Recognition of a mobilization protein by a minibinder

The target is a mobilization protein from Eubacteriales, or possibly one domain of it. Its binding site is a largely helical surface of hydrophobic side chains interspersed with charged ones.

Target sequence: MRSKTLGINVRVTPEEKEKLLKNADYCALSLSEYLRRLGLEMNVEATVREKDYRLFRQLKQLRAAIPQLEKDEIIRCIDAILKELR

Starting binder, 71 residues: SRPRLTDRELTRRAERIARRYMPDLTPAQRRRFVRAYKRAYNAGFDRLQLRILVLIAELLAGIGDFNFNFD

Here is the predicted structure of the unmutated complex.
Amino acid sequence: MRSKTLGINVRVTPEEKEKLLKNADYCALSLSEYLRRLGLEMNVEATVREKDYRLFRQLKQLRAAIPQLEKDEIIRCIDAILKELR
Amino acid sequence: SRPRLTDRELTRRAERIARRYMPDLTPAQRRRFVRAYKRAYNAGFDRLQLRILVLIAELLAGIGDFNFNFD
Repeated sequence: MRSKTLGINVRVTPEEKEKLLKNADYCALSLSEYLRRLGLEMNVEATVREKDYRLFRQLKQLRAAIPQLEKDEIIRCIDAILKELR
Repeated sequence: SRPRLTDRELTRRAERIARRYMPDLTPAQRRRFVRAYKRAYNAGFDRLQLRILVLIAELLAGIGDFNFNFD
């Protein structure tokens, strides 16, 4: 038996969608799972360390900046991120 | 708590990720990535931390300097 087979369609404004996605990401949940837990009055406390979200964003920024960076700079940034990861 | 992947399943996942996102790795480089991914998973890395590791590996492969060491 499939555990979650039914969908619910909820129309939101663009601003609402952005905020919902951010809140779900903060809790380390997909948007669907976040909304499901809220509606079912389940615990949605954040489980992802703020540091890990910062590192993820820094990596995305590094990827976007690669055309403007020298290889040594890229490697140094990656090494620093890897050290903070654990 | 969720069931953990077996060693075989974990190896298959890591190899799938390598093939999909870093298809140009040499066999030695791929083995190194697979070991690092499995070590991180077994050390308790969550989904976001594992995504961070994969993105790091992708970037290193993309700049042609895959010198991936994970303690």

The site includes target F56, L59, I74, I75, I78, L82 and L85, along with D52, R63 and K71. The binder meets it with its third helix and the flanking loops. Nothing here rests on measurement; all structures and outcomes are predicted. Each trial makes one or more swaps in the incumbent, the best design so far, and is judged against it. Swaps always refer to the binder.

1. D46T improves predicted binding. Binder D46, in the loop before the third helix, lies near the similarly charged target D52, whereas threonine is neutral and makes no lasting contact. Relief of repulsion is the likely benefit. Binder R47 also gains contact with target A28, and binder I56 with target I78. The swap is carried forward.

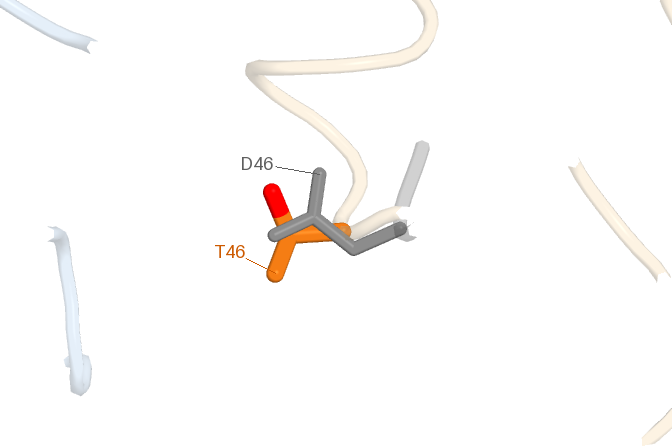
D46T has no target residue near enough to draw; close-ups show old side chains in gray, new ones in orange and target residues in blue. The close-ups each come from a single predicted structure, whose polar contacts are dashed; the discussion ignores those that don't recur across predictions.

2. A change is made to the binder: L55M. The predicted outcome for binding is essentially no change. At this third-helix position, methionine lies against target F56, L59 and R63 just as leucine does, so the similarly sized hydrophobic residues appear interchangeable. The incumbent stands.

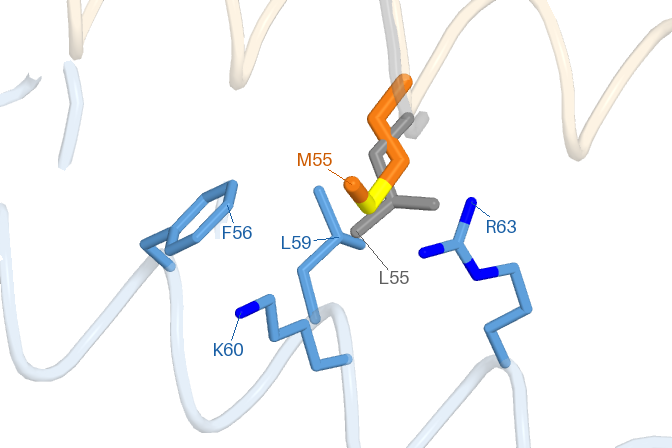
L55M beside target F56, L59, K60 and R63.

3. With I56M and L60F in place, predicted binding falls sharply. In the incumbent's third helix, I56 rests on target L59, I78 and L82, and binder L60 on target I78. The variant cannot be placed reliably on the target. Longer or bulkier side chains may crowd this patch, though neither swap is tested alone. Both are dropped.

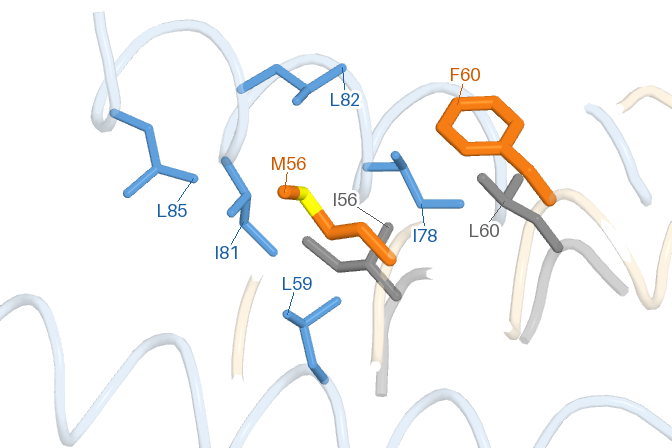
I56M and L60F with target L59, I78, I81, L82 and L85.

4. L48N, I52W and L55K together greatly weaken predicted binding. The original helix residues all touch target F56, with binder I52 and L55 also covering target L59. No dependable complex emerges, plausibly because polar groups and a large ring disrupt a continuous hydrophobic face. The incumbent is retained.

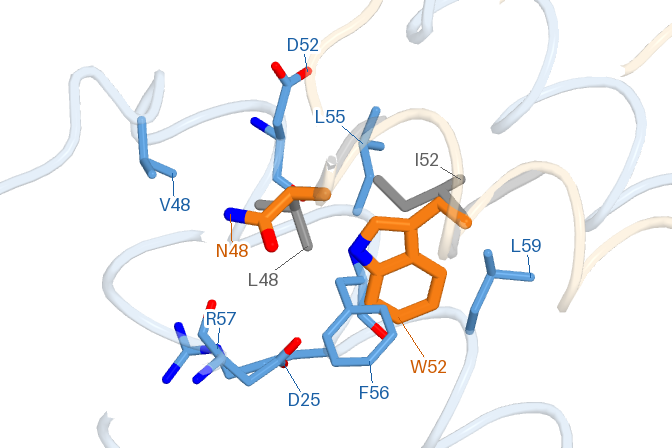
I52W and L48N, overlaid on the incumbent's pose, near target D52, L55, F56 and L59.

5. The binder receives R51K, I52Y and L59Y. The computed outcome is a steep decline in binding. Beforehand, binder R51 and I52 meet target F56, and binder L59 meets target R63; afterwards the binding geometry is uncertain. The tyrosines may be too large, but their effects cannot be separated from the lysine's. None is kept.

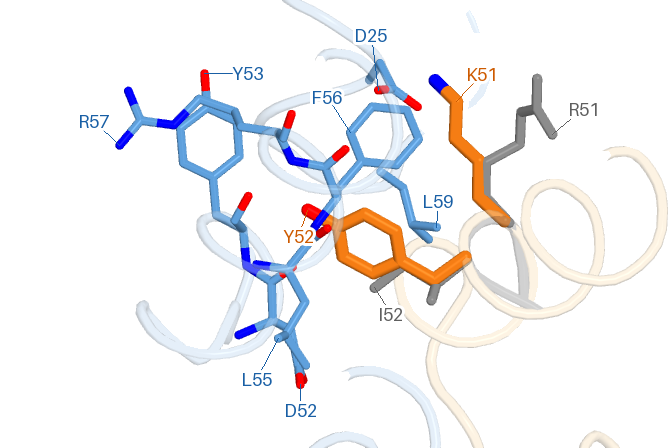
I52Y and R51K, overlaid on the incumbent's pose, near target D52, Y53, F56 and L59.

6. With R47S in place, predicted binding stays about level. Early in the third helix, arginine touches target A28 and hydrogen-bonds to its backbone, while serine touches target C27 instead. That hydrogen bond seems to contribute little. The incumbent keeps R47.

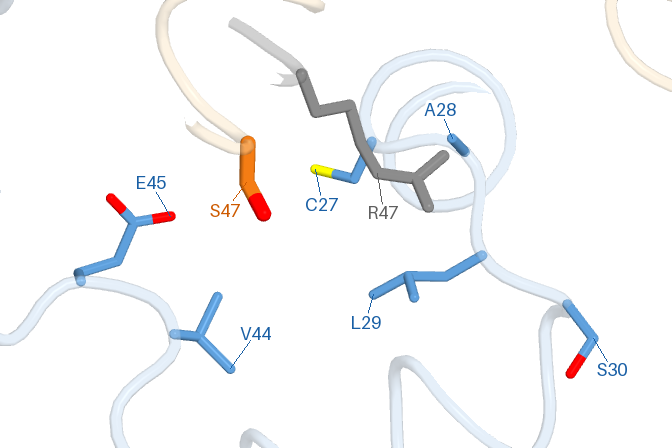
R47S near target C27, A28, L29 and S30.

7. F45L, R51Y and L59F severely weaken predicted binding. The swaps alter the binder residues facing target L85, F56 and R63, respectively, and leave no trustworthy model of the complex. An aromatic ring at binder position 59 again accompanies a loss, though any of the swaps could be responsible. All are discarded.

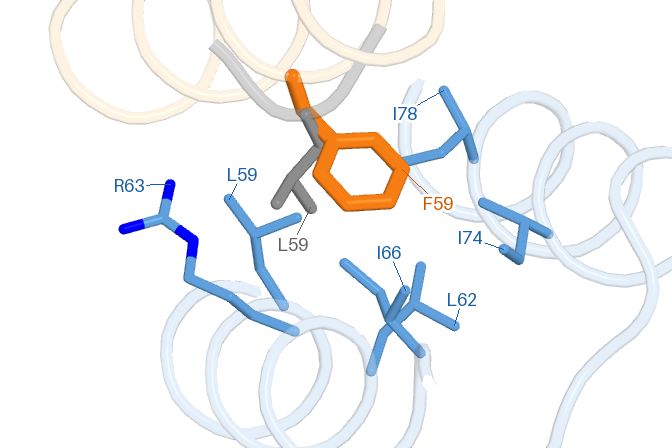
L59F among target L59, L62, R63, I66 and I78.

8. A single change is made: L59A. The predicted outcome is a large decline in binding. Binder L59 lies along target R63, whose side chain offers a hydrocarbon stem as well as a charge. With alanine, no convincing bound arrangement remains, suggesting that this position needs more hydrophobic reach than a methyl group provides. The incumbent stands.

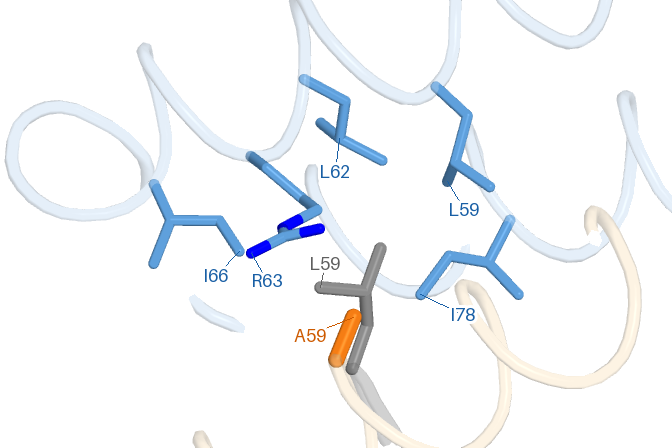
L59A facing target L59, L62, R63, I66 and I78.

9. With L50F, L60A and I63N in place, predicted binding falls. Binder position 60 loses target I78, and position 63 keeps target I74 but loses I75. The binder shifts, bringing its F50 and R13 to target A28, and its I17 and R20 to target D25. These new contacts, including a salt bridge from R20, apparently fail to offset the lost hydrophobic packing. The variant is set aside.

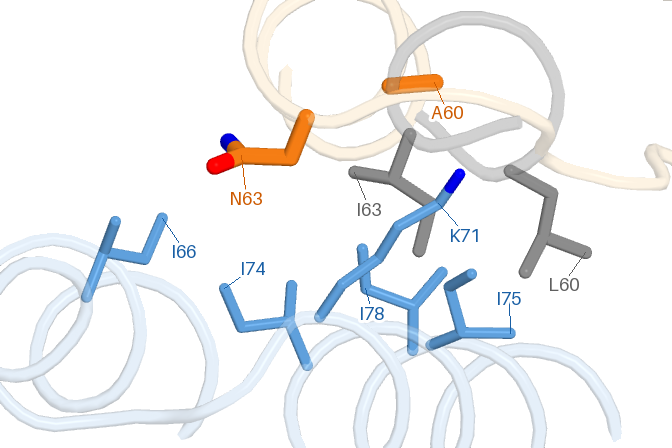
I63N and L60A with target I66, K71, I74, I75 and I78.

10. I52Y and F66W greatly weaken predicted binding. Binder I52 sits among target D52, F56, L59 and L85, while binder F66, in the terminal loop, has no stable partner. The variant's placement is unresolved. Crowding at position 52 is the likelier cause, consistent with trials 4 and 5, but it is not isolated. Neither swap is kept.

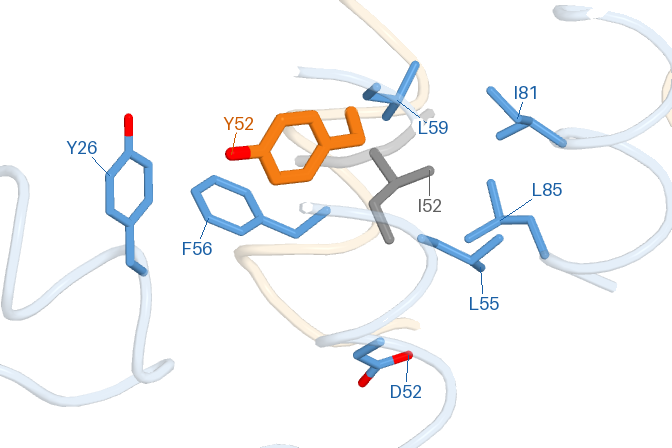
I52Y among target D52, F56, L59, I81 and L85.

11. The binder receives L55I and I63A. The expected outcome is a steep decline in binding. Binder L55 covers target F56, L59 and R63, and binder I63 covers target I74 and I75; the variant has no reliable bound structure. Altered branching at 55, lost bulk at 63, or both may be responsible. The incumbent is unchanged.

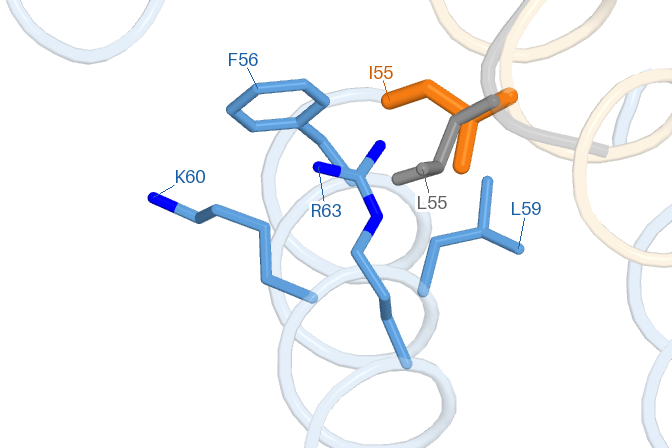
L55I beside target F56, L59, K60 and R63.

12. With S1D and F66D in place, predicted binding rises. Binder S1 only grazes target R37, and its replacement lies near the like charge of target E45. Binder position 66 has no lasting contact in either form, and binder R47 loses target A28. These contacts do not explain the gain. Both loop swaps enter the incumbent.

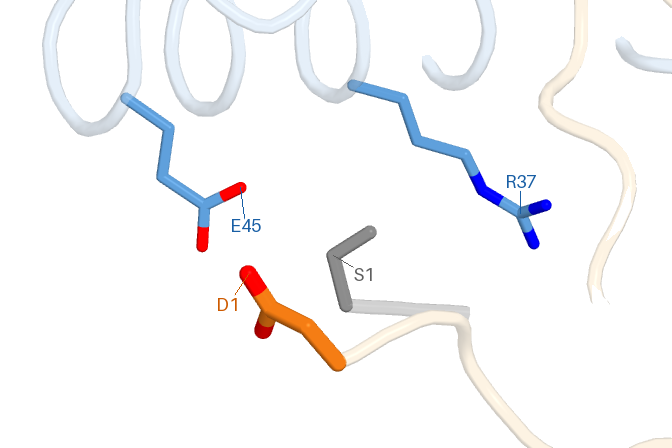
S1D near target R37 and E45.

13. P3L, I56V and E58D have no appreciable effect on predicted binding. The binder shifts, its L3 reaching target L38 and its L55 reaching target K60, while position 58 loses a hydrogen bond to target Y26. The smaller V56 still meets target L59, I78 and L82. Gains and losses may cancel, and the incumbent stands.

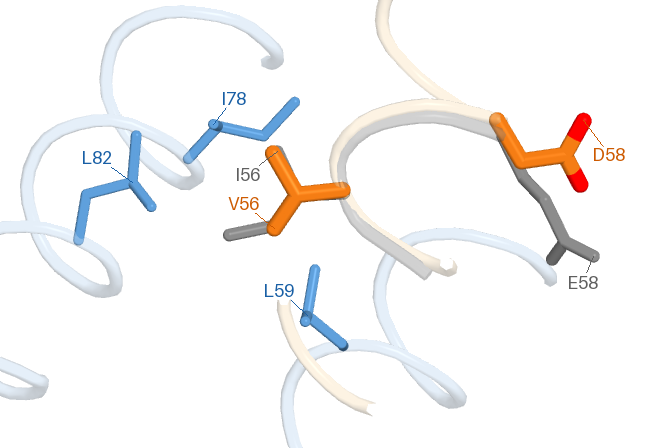
I56V and E58D, with the old binder overlaid on the new pose, and target L59, I78 and L82.

14. One change is made: L59I. The predicted outcome for binding is an improvement. Where leucine touches target R63, isoleucine also reaches target I66 and I78. The two are isomers, so shape probably matters here as well as volume. Binder E58 also forms a salt bridge with target R63, and binder L55 gains target K60. The swap is adopted.

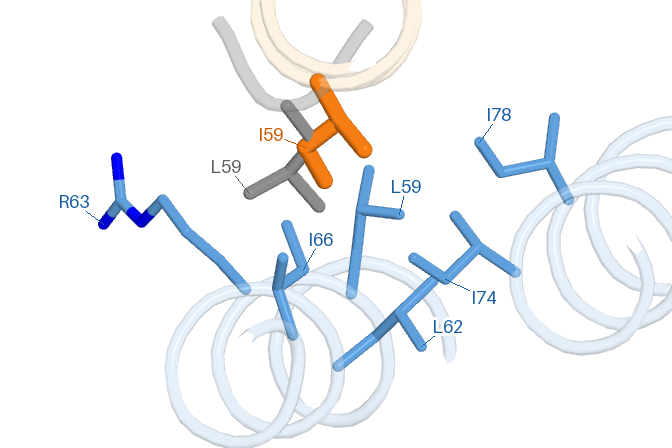
L59I among target L59, L62, R63, I66 and I78.

15. With I56A, G62L and D66F in place, computed binding rises. Binder A56 retains target L59, I78 and L82. Binder L62 reaches target R63 and I66, where glycine has no steady contact, and the restored F66 remains unengaged. Binder I59 gives up target I66, but binder I63 gains it, along with a backbone hydrogen bond to target K71; binder D65 meets target I75. A smaller residue at 56 may let the helix settle while leucine extends its hydrophobic face, though credit cannot be divided. All three swaps are carried forward.

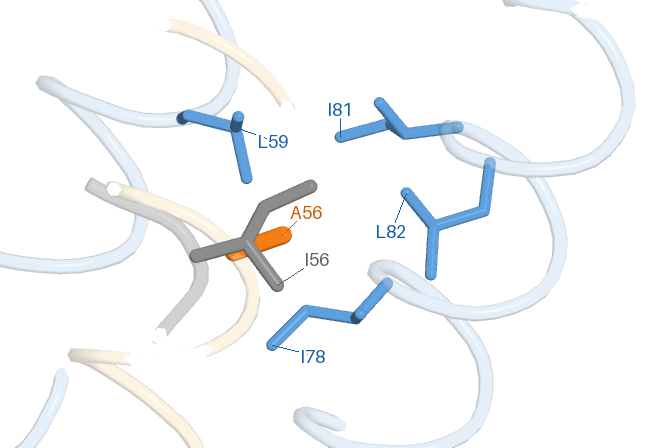
I56A facing target L59, I78, I81 and L82.

16. I52A leaves predicted binding about the same. Alanine keeps target L85 but loses target D52, F56 and L59. Possibly in compensation, binder Q49 hydrogen-bonds to the backbone of target L85, and binder I59 reaches target L62. A well-connected side chain can thus be dispensable. The incumbent keeps I52.

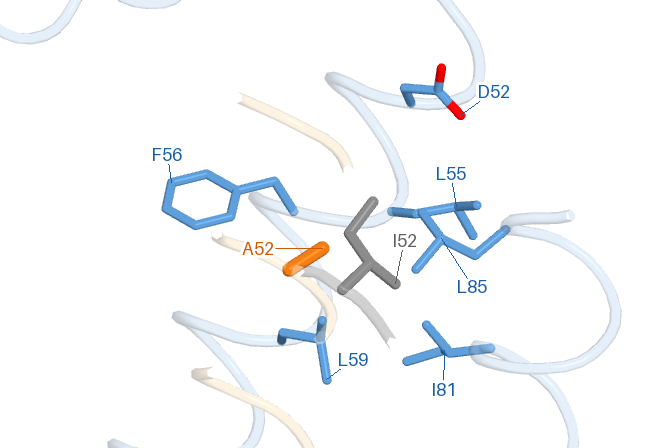
I52A among target D52, F56, L59 and L85.

17. A change is made to the binder: A56Y. The predicted outcome is a large decline in binding. Alanine fits against target L59, I78 and L82, whereas tyrosine merely brushes I78. The binder moves, and despite some new contacts its F45 and Q49 both lose target L85. The ring appears too large for the space, and the swap is rejected.

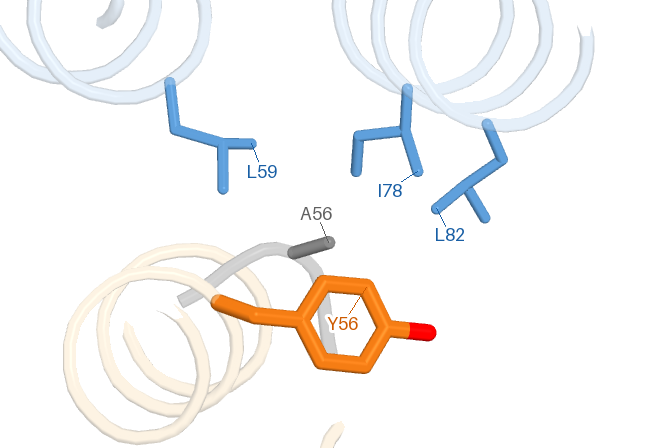
A56Y facing target L59, I78 and L82.

The best design overall is that of trial 15, which carries S1D, D46T, I56A, L59I and G62L. Its interface is modelled with confidence, and it is predicted to bind far better than the start.

Final binder: DRPRLTDRELTRRAERIARRYMPDLTPAQRRRFVRAYKRAYNAGFTRLQLRILVLAAEILALIGDFNFNFD

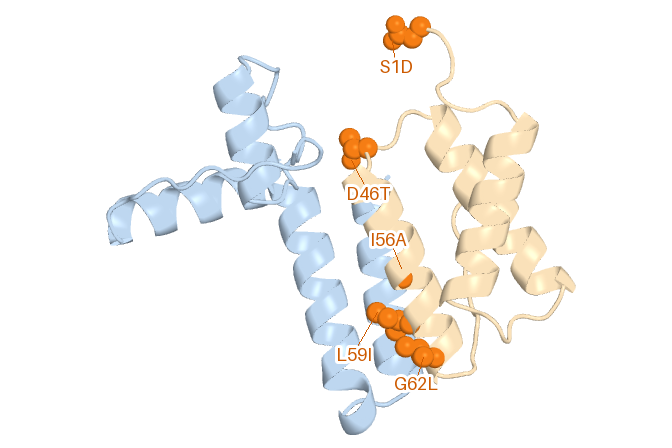
The final complex, with the target in pale blue, the binder in pale orange and side chains that differ from the start as orange spheres.

For this target, the predictions favor a binder helix with a long aliphatic face. Binder L48, I52 and L55 cover target F56; A56, I59 and L60 gather around target I78; and L62 and I63 extend to target I66, with I63 also meeting I74 and I75. Loop residues F45, F68 and F70 cover the patch at target L82 and L85. Polar contacts flank this face, binder Q49 pairing with target D52 and binder E58 with target R63.

Single swaps give the firmest guidance on the binder. They favor isoleucine at 59 and neutral threonine over aspartate at 46, allow leucine or methionine at 55 and isoleucine or alanine at 52, and argue against alanine at 59 or tyrosine at 56. Combined swaps suggest, less certainly, a small residue at 56 with leucine at 62, and sizeable aliphatic residues at 60 and 63. They also caution against aromatic rings at 52, 59 and 60, and against polar replacements at 48, 55 and 63.